Editing a nanobody against a Treponema 3'-5' exonuclease

The surface covered by this nanobody centred on a helix near the C-terminal end of a Treponema 3'-5' exonuclease sequence, which may represent one domain of the enzyme. All structures and binding effects were computed, not measured, and could be mistaken.

Target sequence: MKVLWCDTETTGLKPENSGAFQVAMLFKHGMDKTKVWQRLFFLNPLDEEKGILYHEEAYETHGVKKETIEGYAKAAEVMPKIASFFLEYGKGFTDEGKFEKMYFAGYNPLFDWQHLDELFKRYTEYKMSDFFEPKLLDVLEQVKRATAMGKLNTVNKKLTTVCKSLEIPLVNAHDAMGDIEATRELAIRLQRIGVPLVL

Starting nanobody, numbered sequentially: QVKLEESGGGLVQAGGSLRLSCAASGSISDLQFIGWFRQAPGKEREFVADINLEDNSTYYADSVKGRFTIYRDNYKNTVYLQMNSLKPEDTAVYYCNAQPLFSTENYWGQGTQVTVSS

Modelled complex:
Amino acid sequence: MKVLWCDTETTGLKPENSGAFQVAMLFKHGMDKTKVWQRLFFLNPLDEEKGILYHEEAYETHGVKKETIEGYAKAAEVMPKIASFFLEYGKGFTDEGKFEKMYFAGYNPLFDWQHLDELFKRYTEYKMSDFFEPKLLDVLEQVKRATAMGKLNTVNKKLTTVCKSLEIPLVNAHDAMGDIEATRELAIRLQRIGVPLVL
Amino acid sequence: QVKLEESGGGLVQAGGSLRLSCAASGSISDLQFIGWFRQAPGKEREFVADINLEDNSTYYADSVKGRFTIYRDNYKNTVYLQMNSLKPEDTAVYYCNAQPLFSTENYWGQGTQVTVSS
Repeated sequence: MKVLWCDTETTGLKPENSGAFQVAMLFKHGMDKTKVWQRLFFLNPLDEEKGILYHEEAYETHGVKKETIEGYAKAAEVMPKIASFFLEYGKGFTDEGKFEKMYFAGYNPLFDWQHLDELFKRYTEYKMSDFFEPKLLDVLEQVKRATAMGKLNTVNKKLTTVCKSLEIPLVNAHDAMGDIEATRELAIRLQRIGVPLVL
Repeated sequence: QVKLEESGGGLVQAGGSLRLSCAASGSISDLQFIGWFRQAPGKEREFVADINLEDNSTYYADSVKGRFTIYRDNYKNTVYLQMNSLKPEDTAVYYCNAQPLFSTENYWGQGTQVTVSS
């Protein structure tokens, strides 16, 4: 099973009128430390003609100003590079370099999937289901199960709150790569106490 | 296709010590945890200890903390359970368990009997 961990920062909640401007990705293949792949992309998804806007509520979440995002390379330029990365990665560690679909993982990863899917459809010939199996590895659902089983008791289910309760360090809040690493560590810790991450 | 082979069980007097071994072989590159469960007659199987193969961190059930130590030999894919200050309540069949990450499949050894006499 090949698992790609992903976290995005977006200009809004709805993929039809907002876009991802930061995409962080992590892969670790088994326990082989030489098979670790990391990528961080910055892009400008904004397009007033297509109704892809910066929504002010997003600033409260990530603290990144519209003007900063407008300075990034355009989504039309970046999305084909991300597609090439997924194609190359899907061939990695396979017999004869044959492409194999991956599994998409994260903290509420449907959100990231939907934003990325819109960007792929707009600016490439691809969609997320060309790269990934449709069933998601969702650490937020794992946290909900752990809570229902009485193995976790926190005031809310935000990643930072849950990680703090388990003493999982988060380096630089709003660092998407740090959030992915913490999300993966959280999944591992919950599995250890009998709450596996499952499809 | 993971094979687990336990050894080191036996009979010991209360206050004594034993060391269990679990040798893992086969498709072991995807394993995340190796550890031990135990089952006393008429009871449910319960967690004892494990080791995370990624970072060598250890985790113990409260009933064994301070008495049991889990560690591994990085070169032999073997995990050891050092059991000190044994009590009659520790009498059980001890099972090696191995877990891949993100799978419901668990691998189990055949078990080794530990008997602690008073």

At the start, the binder's CDR1 lay against the helix, with Phe33 on target Ile188, Gln191 and Arg192. Binder Asp50, Ser57 and Tyr59 in CDR2 gathered around that arginine. In CDR3, Leu101 leaned on the helix and Phe102 reached a neighbouring hydrophobic patch. Each mutant was built from, and compared with, the best design so far, called the reference.

With Gln32Tyr and Leu101Ser, the binder was predicted to bind far less tightly. Both original side chains had rested on target Ile188, and the leucine also on Gln191. The mutant could not be placed reliably, so lost hydrophobic cover was only a possible cause.

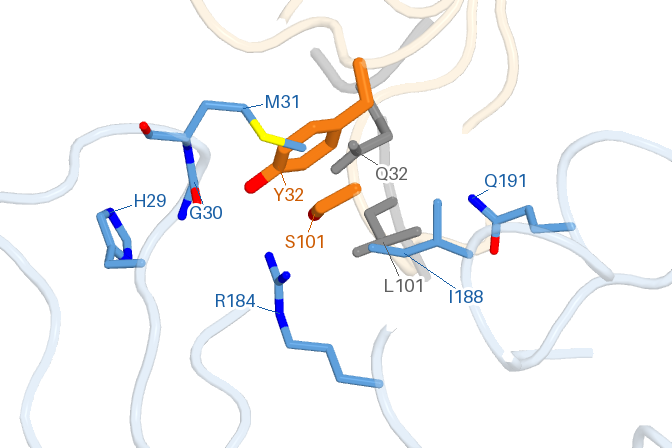
Gln32Tyr and Leu101Ser near target Ile188 and Gln191, with old side chains gray, new ones orange and target residues blue. In every panel, a dashed line is a polar contact in that particular model; the text goes by what most predictions agree on, which may be fewer bonds.

The pair Asn56Gly and Tyr59Leu improved predicted binding. Binder position 56 made no lasting contact in either form. Leu59 kept the tyrosine's contact with target Arg192 but gave up Ile193, while binder Thr104 gained target Leu199. Leucine may have suited the arginine's aliphatic stem, or glycine may have eased the CDR2 turn. Both edits were kept.

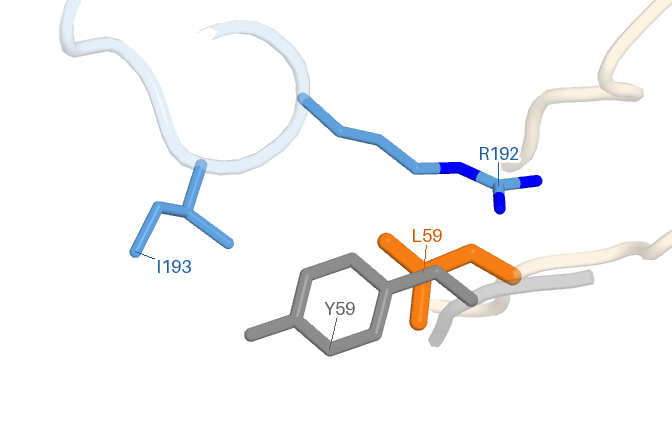
Tyr59Leu beside target Arg192 and Ile193.

For the Asp50Tyr and Phe102Ala mutant, the modelled interface bound far worse. Binder Asp50 had formed a salt bridge with target Arg192, and Phe102 had nestled among target Met1, Val3, Trp5 and Leu197. No dependable complex emerged, plausibly because the charge pair, the aromatic anchor or both were needed.

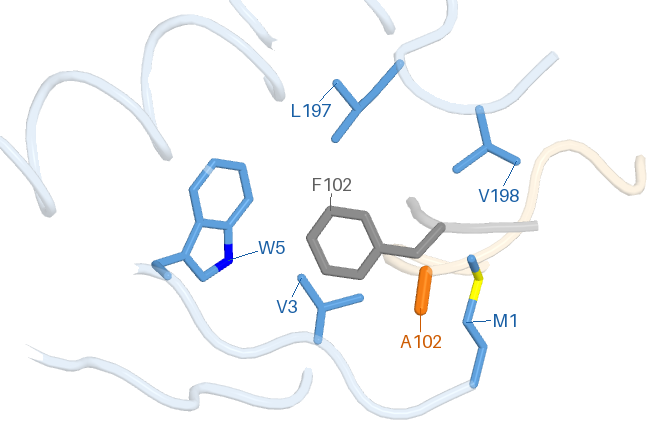
Phe102Ala, laid onto the earlier design's pose, among target Met1, Val3, Trp5 and Leu197.

The prediction for Asp50Gly and Leu59Val was that binding fell sharply. Both original residues had engaged target Arg192, and the mutant's placement was uncertain. Glycine could not form the salt bridge, and the shorter valine may have fallen out of reach.

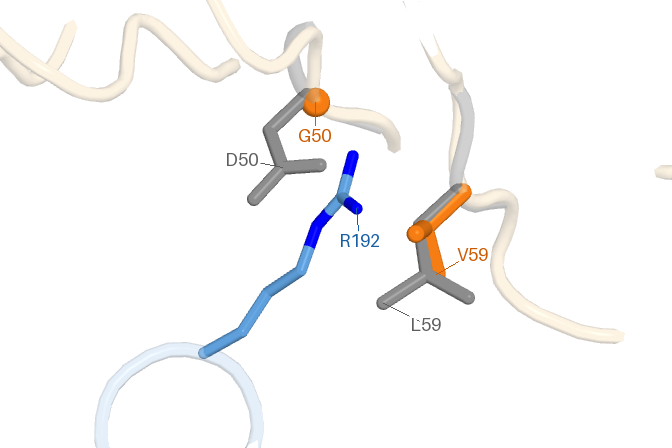
Leu59Val and Asp50Gly, laid onto the earlier design's pose, beside target Arg192.

Judged against the reference, the predicted hold of the Asp30Glu and Phe33Trp mutant was looser. Binder position 30 only grazed target His29, and afterwards Met1 too. Trp33 met the same target residues as phenylalanine had: Ile188, Gln191 and Arg192. The contacts, which included gains elsewhere, did not explain the decline.

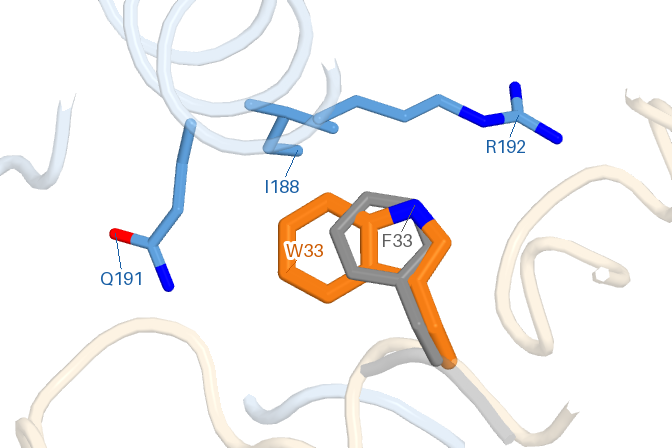
Phe33Trp against target Ile188, Gln191 and Arg192.

With Asn52Phe and Pro100Ile, the binder was predicted to bind far more tightly. Asn52 had merely brushed target Ile188 and Arg192, whereas Phe52 lay against target Met31. Binder position 100 kept its backbone hydrogen bond to target Gln191. The nanobody shifted, bringing its framework Phe37 onto target Ile193 and Gly194, and its Phe47 onto Arg192. In exchange, binder Gln32 left target Ile188, and binder Glu54 lost its salt bridges to target Lys28 and Arg184. The new aromatic packing may have outweighed those charge pairs, although neither edit could be credited alone. This mutant became the reference.

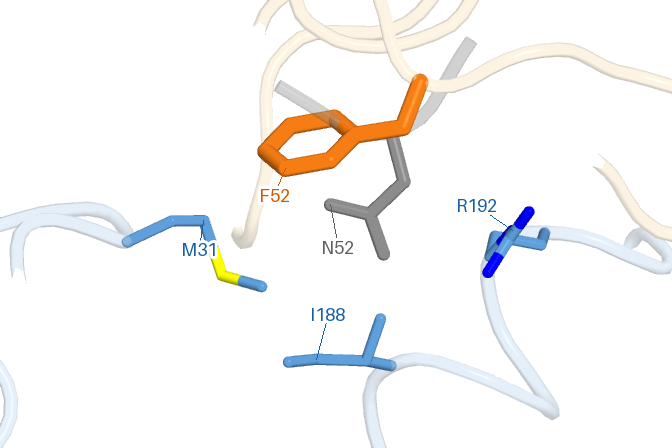
Asn52Phe near target Met31, Ile188 and Arg192.

Together, Gln32Glu and Ser57Asp left predicted binding about where it was. Binder position 32 went from skimming target Gly30 to resting on Met31, and Asp57 turned a faint contact with target Arg192 into a salt bridge. The cost of stripping water from the new charges may have cancelled the gain. The reference stood.

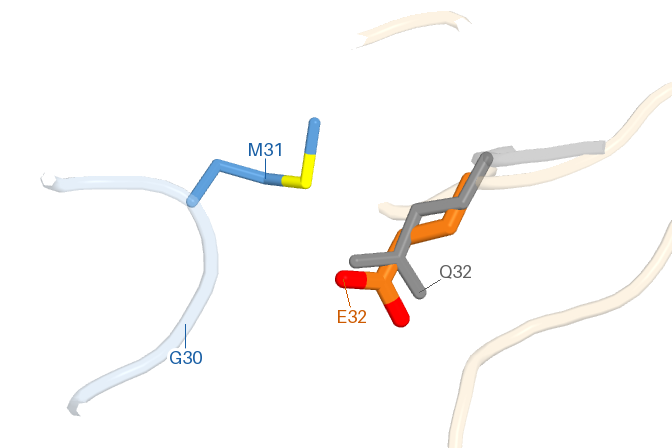
Gln32Glu beside target Gly30 and Met31.

For the Ser29Asp and Phe33Tyr mutant, computed binding was far worse. Binder Ser29 had no regular partner, whereas Phe33 had lain on target Ile188 and Arg192. An added hydroxyl may have been hard to accommodate there, but the complex was too uncertain to show this.

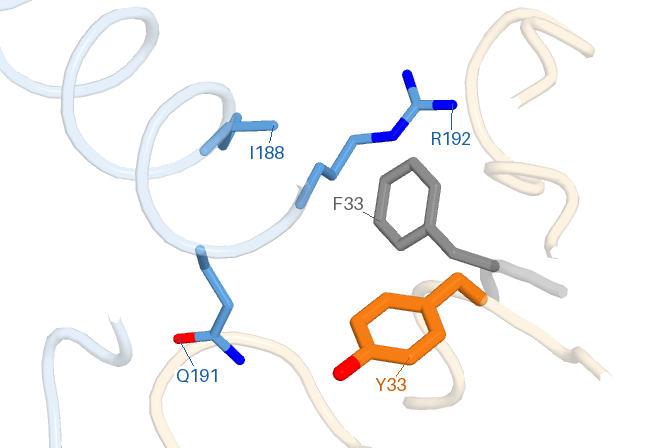
Phe33Tyr near target Ile188, Gln191 and Arg192.

The call for Ile100Val and Phe102Thr was a steep drop in predicted binding. Both binder positions had made backbone hydrogen bonds to target Gln191, and Phe102 had also fitted against target Trp5, Ala187, Ile188 and Leu197. The mutant found no convincing position. As with alanine earlier, loss of the ring was a likely but unisolated cause.

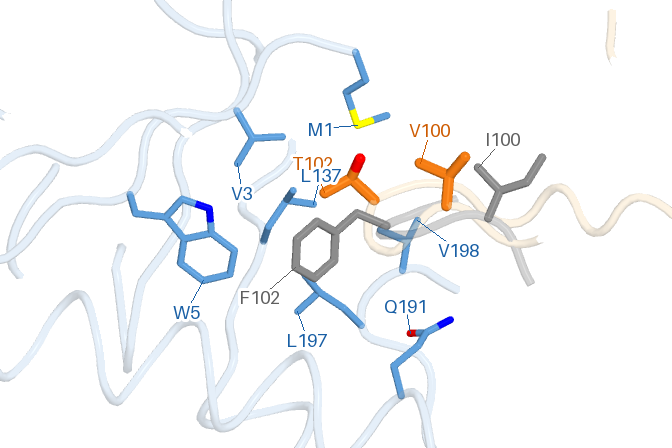
Phe102Thr and Ile100Val near target Trp5, Gln191 and Leu197.

Compared with the reference, the Gln32Glu and Phe33Ile mutant had a firmer predicted hold. Binder position 32 lost its glancing contact with target Gly30, and Ile33 kept target Arg192 but left Ile188. Binder Gln99 also lost some contact with target Gln191. These losses did not explain the gain, though a smaller side chain at 33 may have let its neighbours settle. Both edits were carried forward.

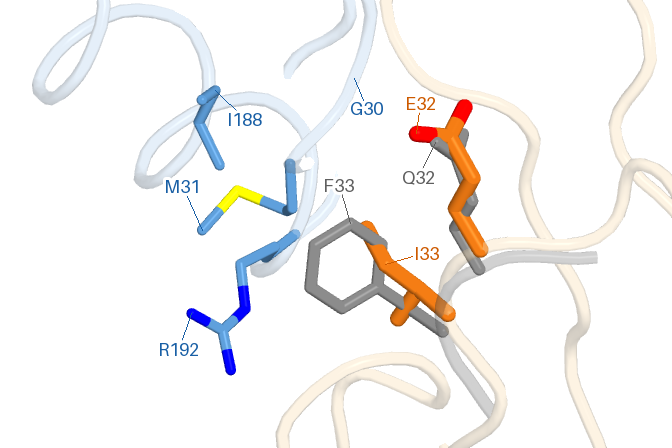
Phe33Ile and Gln32Glu near target Gly30, Met31, Ile188 and Arg192.

With Gly56Asp and Leu59Tyr, the binder was expected to bind far less tightly. Binder position 56 still lacked a steady partner, and the restored Tyr59 met target Ile193 in place of the leucine's Arg189 and Arg192. Framework Phe37 and Phe47 lost contacts, and binder Asp55 came near the like-charged target Glu185. Poorer packing and repulsion could both have contributed.

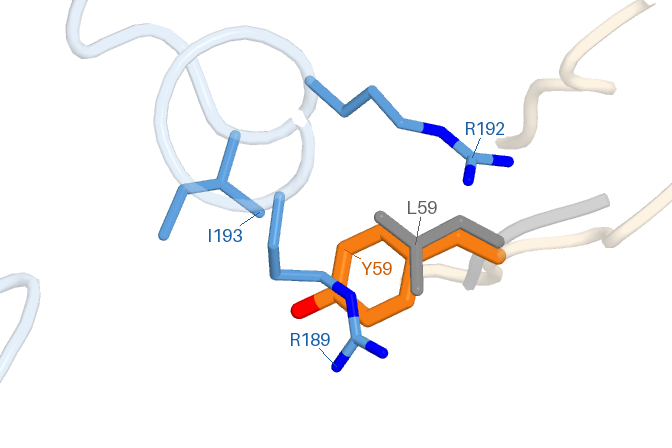
Leu59Tyr beside target Arg189, Arg192 and Ile193.

The combination of Glu54Tyr and Leu101Phe impaired predicted binding. Tyr54 reached target Asp32, where the glutamate had made no stable contact. Phe101 added target Met31, Gln191 and Arg192 to the leucine's Ile188, but binder Asp50 lost its packing against Arg192. The added bulk may have disturbed a more valuable interaction than any it supplied.

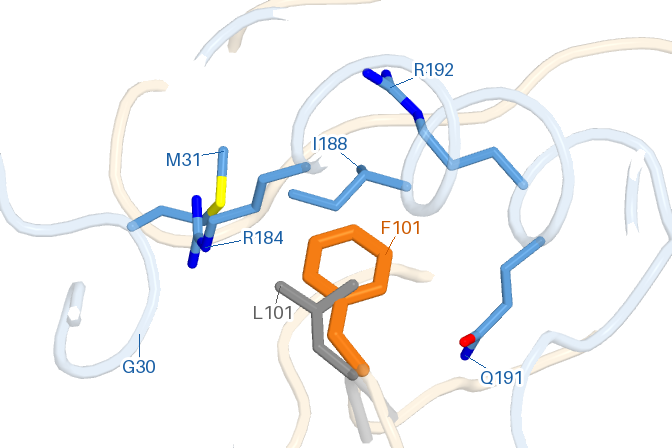
Leu101Phe among target Met31, Ile188, Gln191 and Arg192.

For the Phe52Leu and Leu101Thr mutant, the modelled interface bound far worse. In the reference, binder Phe52 now covered target Ile188 and Arg192; leucine kept the arginine but exchanged Ile188 for Met31. Thr101 retained target Ile188 and also picked up Met31. The smaller side chains, one of them polar, probably covered the helix less well.

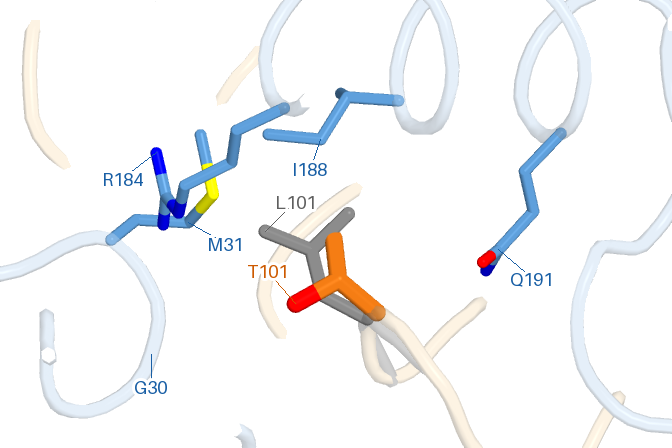
Leu101Thr near target Met31, Ile188 and Gln191.

The prediction for Ser57Asn and Leu59Asp put binding far down. Asn57 made a hydrogen bond to target Arg192, which serine had hardly reached. Asp59, however, only skirted that arginine, whereas leucine had lain along both it and target Arg189. This suggested that an opposite charge was no substitute for nonpolar packing here.

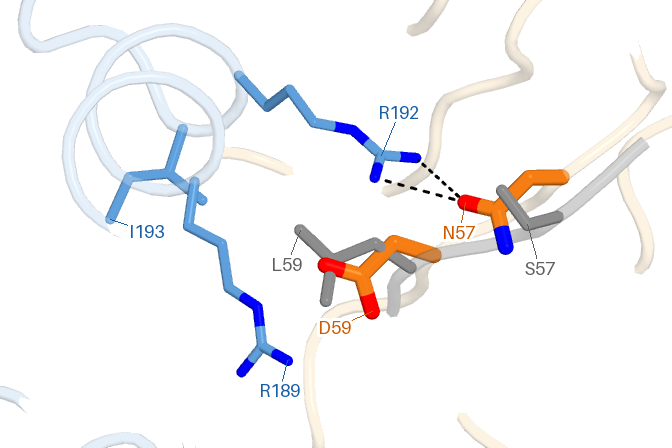
Leu59Asp and Ser57Asn beside target Arg189, Arg192 and Ile193.

Against the reference, the computed hold of the Phe52Tyr and Gln99Leu mutant was far looser. Tyr52 lost target Ile188 and kept only slight contact with Arg192, while Leu99 replaced a hydrogen bond to target Gln191 with simple packing. An ill-placed hydroxyl or the missing bond could have been responsible.

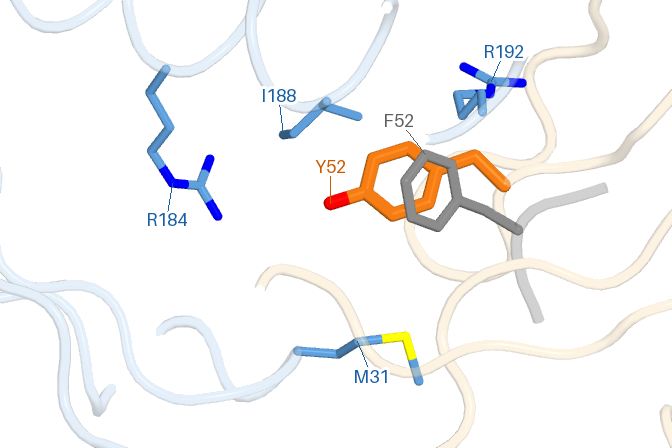
Phe52Tyr near target Met31, Arg184, Ile188 and Arg192.

With Ile33Tyr and Thr104Tyr, the binder was predicted to bind much less tightly. Binder position 33 stayed on target Arg192. Tyr104 pressed against target Met1, Lys135, Val198 and Leu199, where threonine had only brushed the latter two. Yet the nanobody shifted and its Asp50 lost packing against Arg192, so the rings may have displaced the centre of the interface.

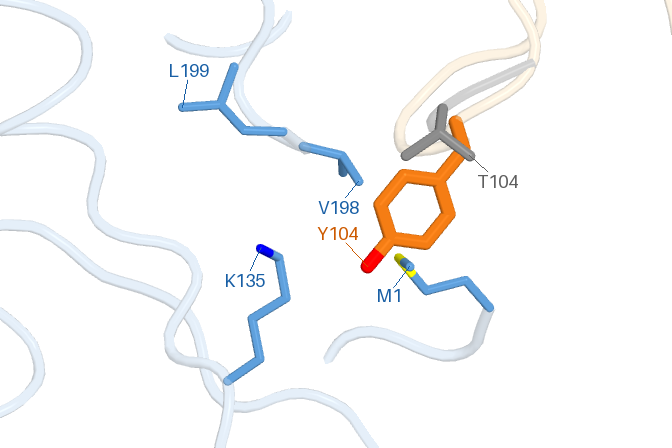
Thr104Tyr among target Met1, Lys135, Val198 and Leu199.

The best design overall carried Gln32Glu, Phe33Ile, Asn52Phe, Asn56Gly, Tyr59Leu and Pro100Ile. Its interface was modelled with confidence, and its predicted binding was far better than at the start.

Final sequence: QVKLEESGGGLVQAGGSLRLSCAASGSISDLEIIGWFRQAPGKEREFVADIFLEDGSTLYADSVKGRFTIYRDNYKNTVYLQMNSLKPEDTAVYYCNAQILFSTENYWGQGTQVTVSS

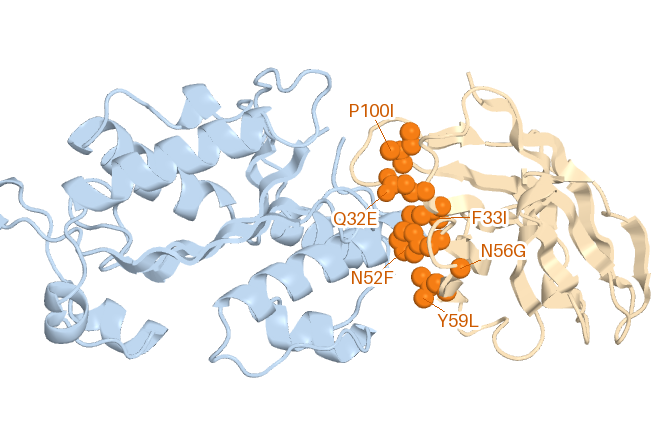
The final complex, with the target pale blue, the binder pale orange and side chains that differ from the start as orange spheres.

Because edits came in pairs, preferences at single positions remained inferences. The predictions favored a binder that surrounded target Arg192 with an acidic Asp50, aliphatic Ile33 and Leu59, and aromatic Phe47 and Phe52, while its Phe37 covered target Ile193 and Gly194. In CDR3, they favored Leu101 on target Ile188, hydrogen bonds from Gln99 and the loop backbone to target Gln191, and the ring of Phe102 beside target Trp5 and Leu197. They disfavored designs that removed the charge at binder position 50, shrank 102, put tyrosine or tryptophan at 33, or replaced Phe52, Leu59 or Leu101 with the alternatives tried. Close, largely nonpolar packing around the helix appeared to matter more than extra contacts at its edges.